# Reading mutations in a minibinder for a bacterial CBS domain-containing protein

Target, a bacterial CBS domain-containing protein: MKIKDVMSKKVLSVDPEMSVKEFIRLMEEHHITGAPVTDDKGKLLGVISVADVIKKSNYVNKELAHCEECYEVDPTTGLVEVHKYYTEELFEKQISCLMTKKPIFISPESEIEDAVKIFLETPIHRILIMEGEKVVGIVSTKDILKALQQTCKKGA

Starting minibinder, 86 residues: MERVNLDDLSEEQREALRELNEIKKRVKDPEIKFLIMMMMGSVILGEGLEEAKAFLKLILGDEEYREFREVIQRVLEVLERFIERN

The predicted pose of the binder on its target:
Amino acid sequence: MKIKDVMSKKVLSVDPEMSVKEFIRLMEEHHITGAPVTDDKGKLLGVISVADVIKKSNYVNKELAHCEECYEVDPTTGLVEVHKYYTEELFEKQISCLMTKKPIFISPESEIEDAVKIFLETPIHRILIMEGEKVVGIVSTKDILKALQQTCKKGA
Amino acid sequence: MERVNLDDLSEEQREALRELNEIKKRVKDPEIKFLIMMMMGSVILGEGLEEAKAFLKLILGDEEYREFREVIQRVLEVLERFIERN
């Protein structure tokens, strides 16, 4: 079974200059949690997910934010330190600052087992499907499970 | 760095912060702790509340955070109550 037979062919791409705020609203509108980041010629620059916003922001904040830049409530004194990287500042960042620049991808001619191996060996949940430099699809762990369920029905 | 006395916050803000802090204390995962701290910041500043709500809803539906759905749901409920009252 080939990846092209199970992949989602409608792939919403986002611009690298898009703000996190715009990205969140677009993901909410389309009921998805991640997208490829492409330039105006369609060249893949990276991938961005809702999880990247958390993970990459946490990493940056640890490097730039100590106690002074972290939010903490002192229950004995009632003092609260305001962290400059609260939701408003994060939401104004460009997604290119948070994206994964070397995404894992495979060919539409790849076997489904190649995707299964990647999902088992890495923590990712989606794989981009590429023909040359073009994104032609995306496959999730759920897409793989759905395809395997159909194969089990046929081979039983 | 700016410090805010809890007594200078509204009752609704103080209640939301107490609930969020109690959730944060029970969470060991650093990414989820950071998420809760972001929500606390939005409550204190009164800014980015709708964006924070949308963000929590997206994370709640994300398979990567499936193990934390109960925690994220509780955080969302606190934020939604706070938004409705203000």
């Amino acid at each position: 079974m080939k990846i092209k037979d199970v992949m989602s062919k409608k792939v919403l791409s986002v611009d690298p200059e898009m703000s996190v705020k715009e990205f969140i609203r677009l993901m909410e509108e389309h009921h998805i949690t991640g997208a490829p980041v492409t330039d105006d010629k369609g060249k893949l620059l990276g991938v961005i997910s809702v999880a990247d916003v958390i993970k990459k922001s946490n990493y940056v904040n640890k490097e730039l934010a100590h106690c002074e830049e972290c939010y903490e409530v002192d229950p004995t004194t009632g003092l609260v330190e305001v962290h400059k990287y609260y939701t408003e500042e994060l939401f104004e960042k460009q997604i290119s600052c948070l994206m994964t620049k070397k995404p894992i991808f495979i060919s539409p001619e790849s076997e489904i087992e190649d995707a299964v191996k990647i999902f088992l060996e890495t923590p990712i949940h989606r794989i981009l499907i590429m023909e040359g430099e073009k994104v032609v699809g995306i496959v999730s762990t759920k897409d793989i499970l759905k395809a395997l369920q159909q194969t089990c029905k046929k081979g039983a | 760095m700016e410090r805010v006395n809890l007594d200078d916050l509204s009752e609704e803000q103080r209640e939301a912060l107490r609930e969020l802090n109690e959730i944060k204390k029970r969470v060991k995962d650093p990414e989820i702790k950071f998420l809760i701290m972001m929500m606390m910041g939005s409550v204190i500043l009164g800014e980015g509340l709708e964006e924070a709500k949308a963000f929590l809803k997206l994370i709640l539906g994300d398979e990567e955070y499936r193990e934390f759905r109960e925690v994220i749901q509780r955080v969302l409920e606190v934020l939604e109550r706070f938004i409705e009252r203000n």

The binder's N-terminal loop pairs with the target strand at V80 and V82. Its second helix reaches from target I54 to Y71, and its third covers a hydrophobic patch around target I24, M27 and V50. Every structure and effect described here is computed, and none is confirmed by experiment. Each candidate is compared with the working design, the best so far, and all mutations are in the binder.

## Candidate 1

Problem: Would A54→H and E64→M make the binder better?

Solution: Probably not; predicted binding looks unchanged, so neither is kept. Binder H54 adds a hydrogen bond to target E28. M64 gives up a salt bridge to target K55 and gains packing on A51, so gains and losses may cancel.

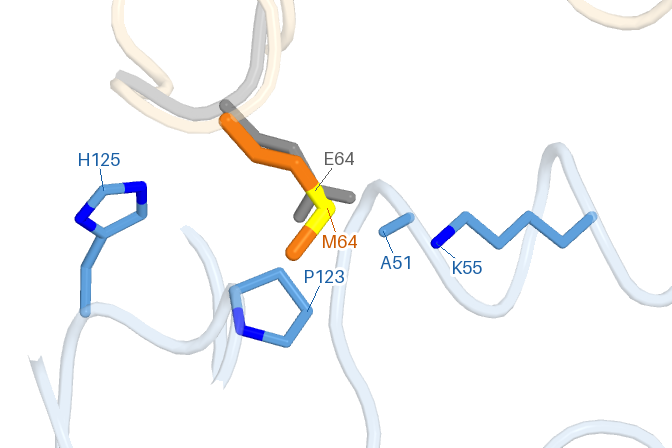
E64→M is shown with the old side chain gray, the new one orange, and target A51, K55 and H125 blue. Throughout, dashed lines are the polar contacts of just the one model drawn; the text follows the consensus of the predictions, so the two can differ.

## Candidate 2

Problem: Suppose M1→N, F34→Y and F55→Y are introduced. What happens to binding?

Solution: Predicted binding stays put, and the starting design remains. New hydrogen bonds join binder N1 to target E81 and H83, Y34 to target N61, and Y55 to target V50's backbone. Such bonds may only repay the cost of removing water from polar groups.

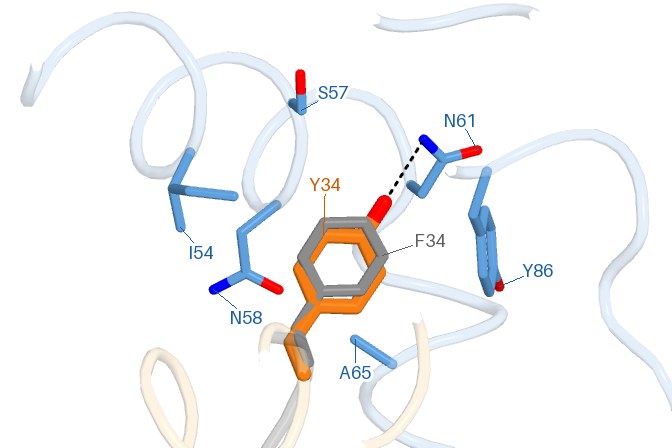
F34→Y is shown beside target S57, N58 and N61.

## Candidate 3

Problem: In which direction do E2→D and E51→F push binding?

Solution: Nowhere, by prediction, so neither is kept. Binder D2 retains the backbone bond to target V82. F51 loses salt bridges to target K21 and R25 but adds packing on I24, apparently an even trade.

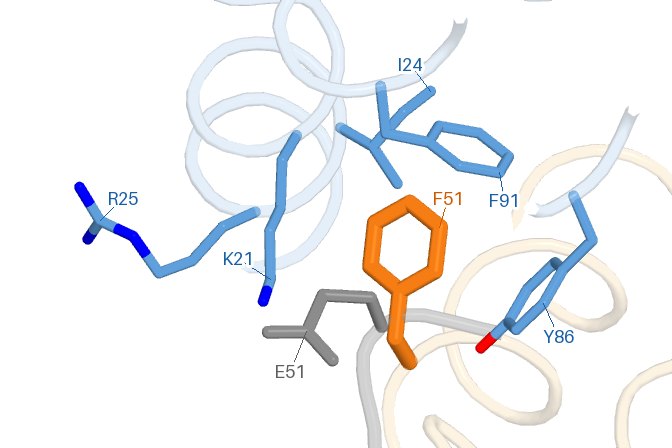
E51→F is shown near target K21, I24, R25 and F91.

## Candidate 4

Problem: Is the variant with P30→T and L58→R going to bind the target worse?

Solution: Yes, it is predicted to be far worse and is discarded. No reliable structure of the complex emerges, so its contacts are unknown. Binder P30 only grazes target N58, whereas L58 nestles against target I24, M27 and V50. Forcing a charge into that hydrophobic patch is a plausible cause, though neither mutation is tested alone.

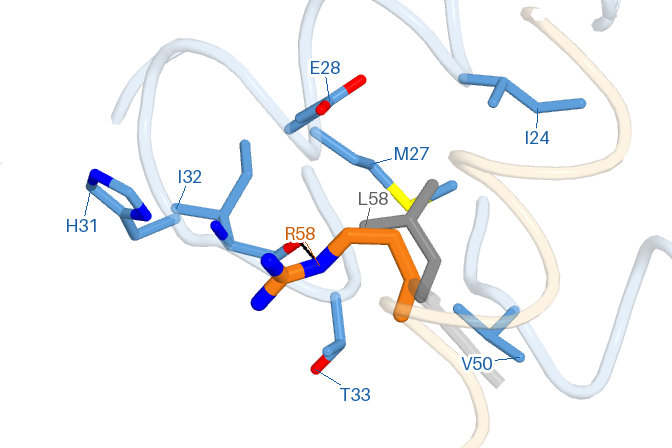
L58→R is shown with target I24, M27 and V50.

## Candidate 5

Problem: Is the variant with R3→K, N21→R and E31→D worse at binding than the working design?

Solution: No, it is predicted to be better, and all three carry forward. Binder K3 and D31 keep their predecessors' contacts. In the first helix, N21 has no steady partner, but the long, positive R21 forms a salt bridge with target E69 and a hydrogen bond to Y71. That extra reach may contribute, although it is not isolated.

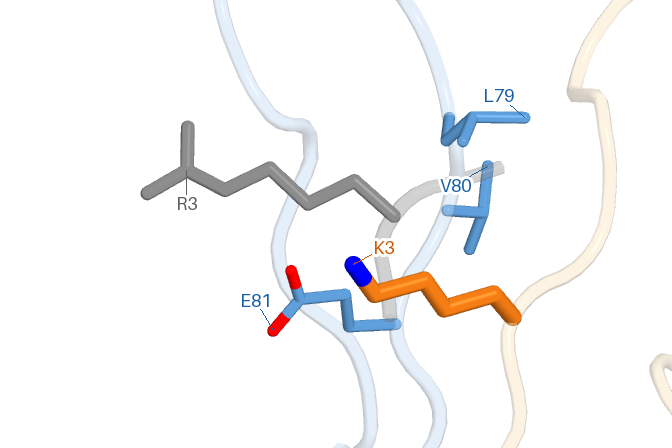
R3→K is shown beside target L79, V80 and E81, with the old binder laid onto the new pose.

## Candidate 6

Problem: Predict the direction in which K3→R, L58→M and E64→Q shift affinity.

Solution: Downward; predicted affinity drops sharply, and the working design stands. Binder R3 keeps the salt bridge to target E81. M58 stays on the hydrophobic patch, touching target T33 instead of E28, while Q64 loses the bridge to target K55. Candidate 1 tolerates that loss, hinting that flexible methionine fits less well than branched leucine at position 58.

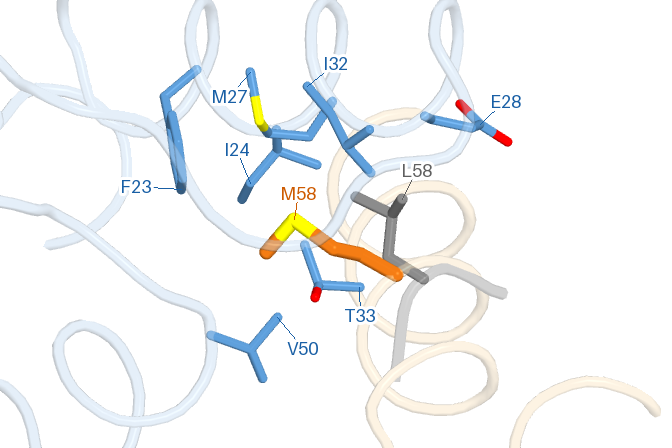
L58→M is shown among target I24, M27, T33 and V50.

## Candidate 7

Problem: Would E2→L and V4→K make the binder better?

Solution: Probably not; predicted binding looks unchanged, and neither is kept. Binder L2 loses a salt bridge to target K84 and a backbone bond to V82, suggesting these are dispensable. K4 retains the backbone bond to target V80, an interaction that needs no particular side chain.

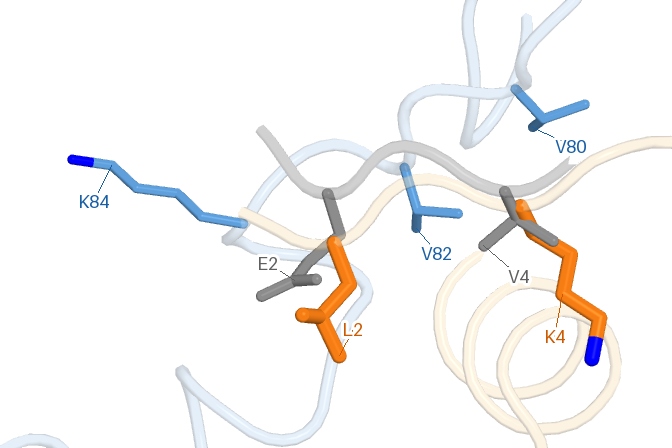
E2→L and V4→K are shown along target V80, V82 and K84.

## Candidate 8

Problem: Suppose F34→L and Y65→E are introduced. What happens to binding?

Solution: Predicted binding decreases greatly, so both are dropped. Binder L34 still meets target S57, N58 and Y86, but with a smaller side chain. E65 abandons packing on target A51 and I54 and takes over binder E64's salt bridge to target K55. Losing either aromatic ring could leave this surface poorly covered.

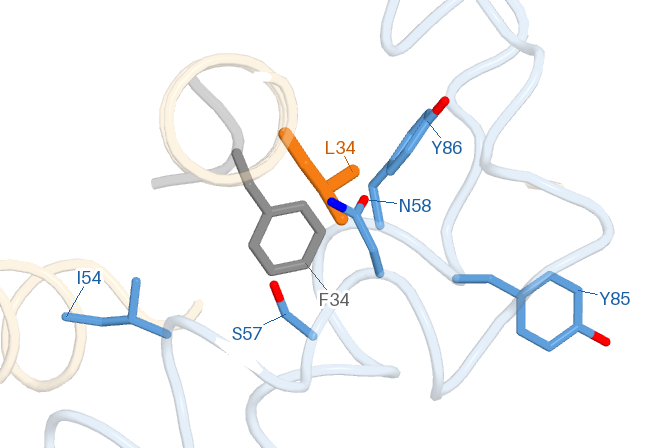
F34→L is shown against target S57, N58 and Y86.

## Candidate 9

Problem: In which direction do M1→G and G41→A push binding?

Solution: Upward, by prediction, and both join the working design. Binder G1 swaps side-chain packing for a backbone hydrogen bond to target E81. In the second helix, G41 hardly reaches the target, whereas A41 rests on target C70 and Y86. Its methyl group may fill a small gap, though either mutation could drive the gain.

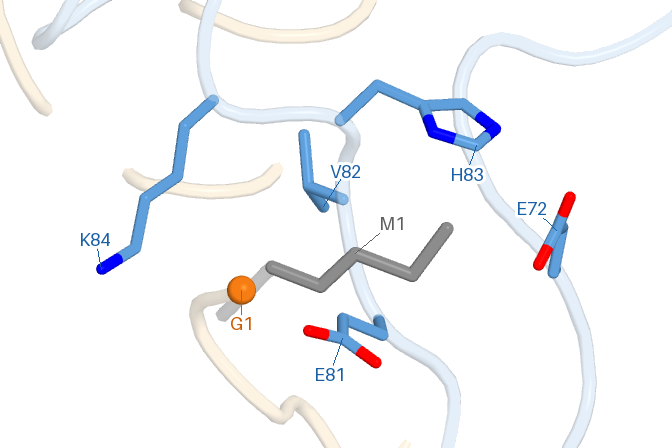
M1→G is shown near target E81 and H83.

## Candidate 10

Problem: Is the variant with P30→Y, A41→L and I59→S going to bind the target worse?

Solution: Yes, it is predicted to be much worse and is discarded. Binder Y30 touches target H66, replacing a backbone bond to N58. L41 contacts target T87 instead of Y86, and small, polar S59 largely lets go of target V50 and I54. Crowding at 41 and lost hydrophobic contact at 59 are both plausible causes.

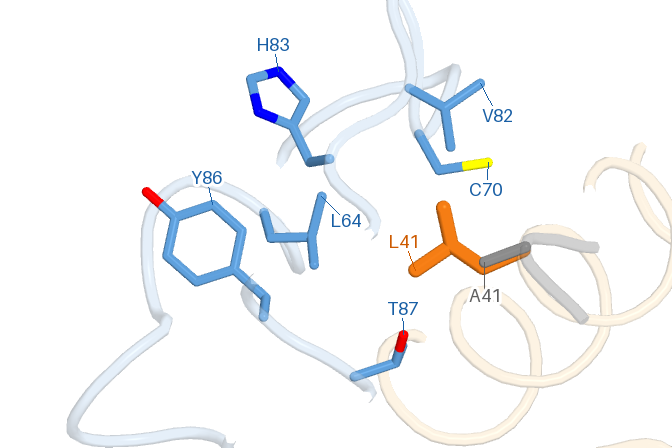
A41→L is shown with target C70, Y86 and T87.

## Candidate 11

Problem: Is the variant with L45→A and A52→L worse at binding than the working design?

Solution: Yes, predicted binding is worse, so neither is kept. Shortening binder L45 removes its packing on target V82 and T87. L52 gains packing on target T87 and F91, but moving the hydrophobic bulk there apparently does not compensate.

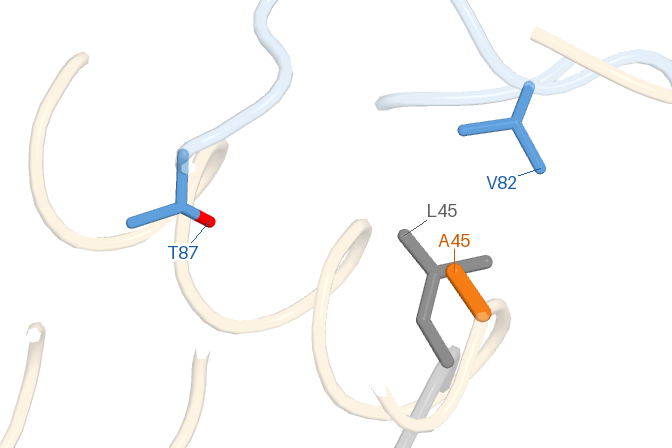
L45→A is shown facing target V82 and T87.

## Candidate 12

Problem: Predict the direction in which A41→M and E64→N shift affinity.

Solution: Downward; predicted affinity falls steeply, and the working design stands. Binder M41 adds contact with target V82, while N64 loses the bridge to target K55 and only skims the surface. Binder K24 and P30 also lose links to target E68 and N58, respectively, as might happen if bulk at 41 nudges the binder away.

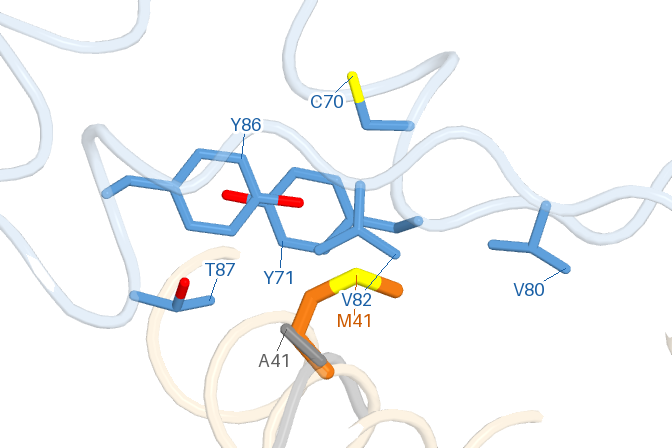
A41→M is shown among target C70, V82 and Y86.

## Candidate 13

Problem: Would K24→R, M37→I and F55→Y make the binder better?

Solution: Probably not; predicted binding looks unchanged, and none is kept. Binder R24 preserves the bridge to target E68, while I37 loses contact with the target's C67–E69 loop. Y55 keeps the ring's packing and adds hydrogen bonds to the target backbone at V50 and I54. As in candidate 2, the hydroxyl brings no evident advantage.

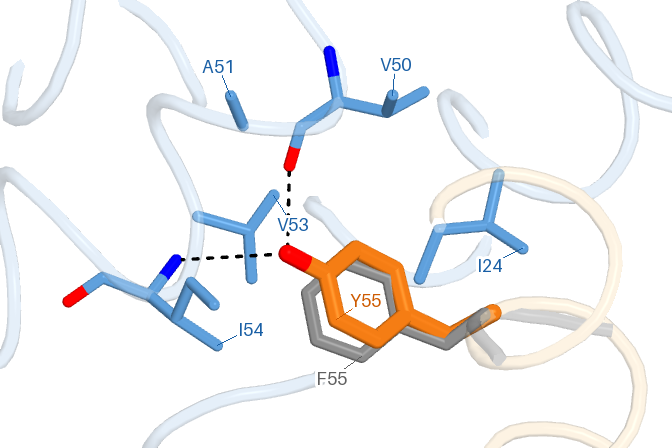
F55→Y is shown against target I24, V50, V53 and I54.

## Candidate 14

Problem: Suppose G48→N and E64→Y are introduced. What happens to binding?

Solution: Predicted binding increases, and both loop mutations carry forward. Where binder G48 only brushes target F91, N48 lies against it and hydrogen-bonds to target K21. Y64 forfeits a salt bridge but spreads across target A51, K55 and H125. A broad ring may suit that surface, though the two contributions cannot be separated.

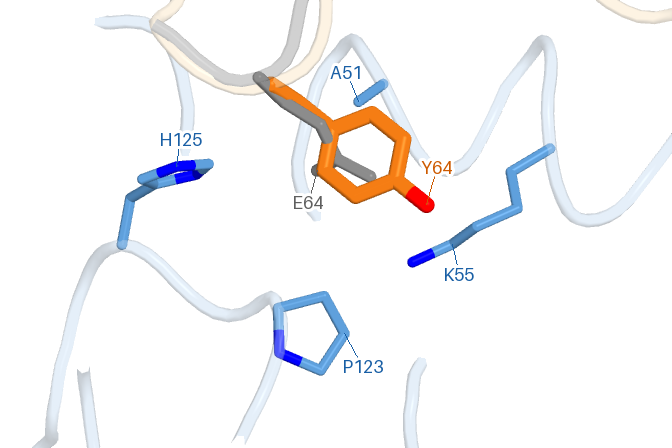
E64→Y is shown beside target A51, K55 and H125.

## Candidate 15

Problem: In which direction do G1→K, L35→Q and N48→K push binding?

Solution: Strongly downward, by prediction, so none is kept. Binder K1 loses the backbone bond to target E81. Q35 hydrogen-bonds to target S57 but sets a polar group beside hydrophobic I54. K48 gains a bridge to target E92, yet trades its hydrogen bond to target K21 for a like-charge approach. Repulsion and buried polarity may outweigh the new bonds.

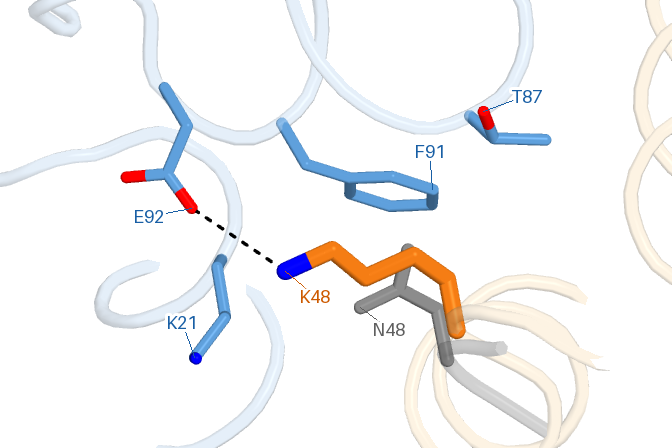
N48→K is shown near target K21, F91 and E92.

## What this target wants

The best design is candidate 14, which carries M1→G, R3→K, N21→R, E31→D, G41→A, G48→N and E64→Y. Its interface is confidently modelled, and it is predicted to bind far better than the start.

Final sequence: GEKVNLDDLSEEQREALRELREIKKRVKDPDIKFLIMMMMASVILGENLEEAKAFLKLILGDEYYREFREVIQRVLEVLERFIERN

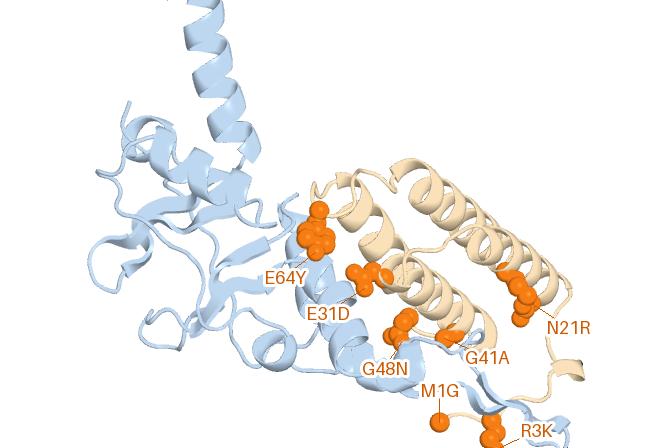
The final complex shows the target in pale blue, the binder in pale orange, and side chains that differ from the start as orange spheres.

The predictions favor a hydrophobic center, with an aromatic ring at binder position 55, leucine at 58 and isoleucine at 59 covering target I24, M27, V50 and I54. Around it, they favor rings at binder 34, 64 and 65, a small alanine at 41 against target C70 and Y86, and leucine at 45 against target V82 and T87.

At the rim, they favor positive side chains at binder 21 and 24 facing target E69 and E68, and a neutral hydrogen-bonding residue at 48 beside target K21. The binder's N-terminal loop pairs through its backbone and tolerates varied side chains.

Because mutations come in groups, each preference is an inference. The predictions disfavor candidates that add bulk at binder position 41, replace L58, shrink L45, put polar residues at 35 or 59, remove the rings at 34 and 65, or bring a positive charge close to target K21.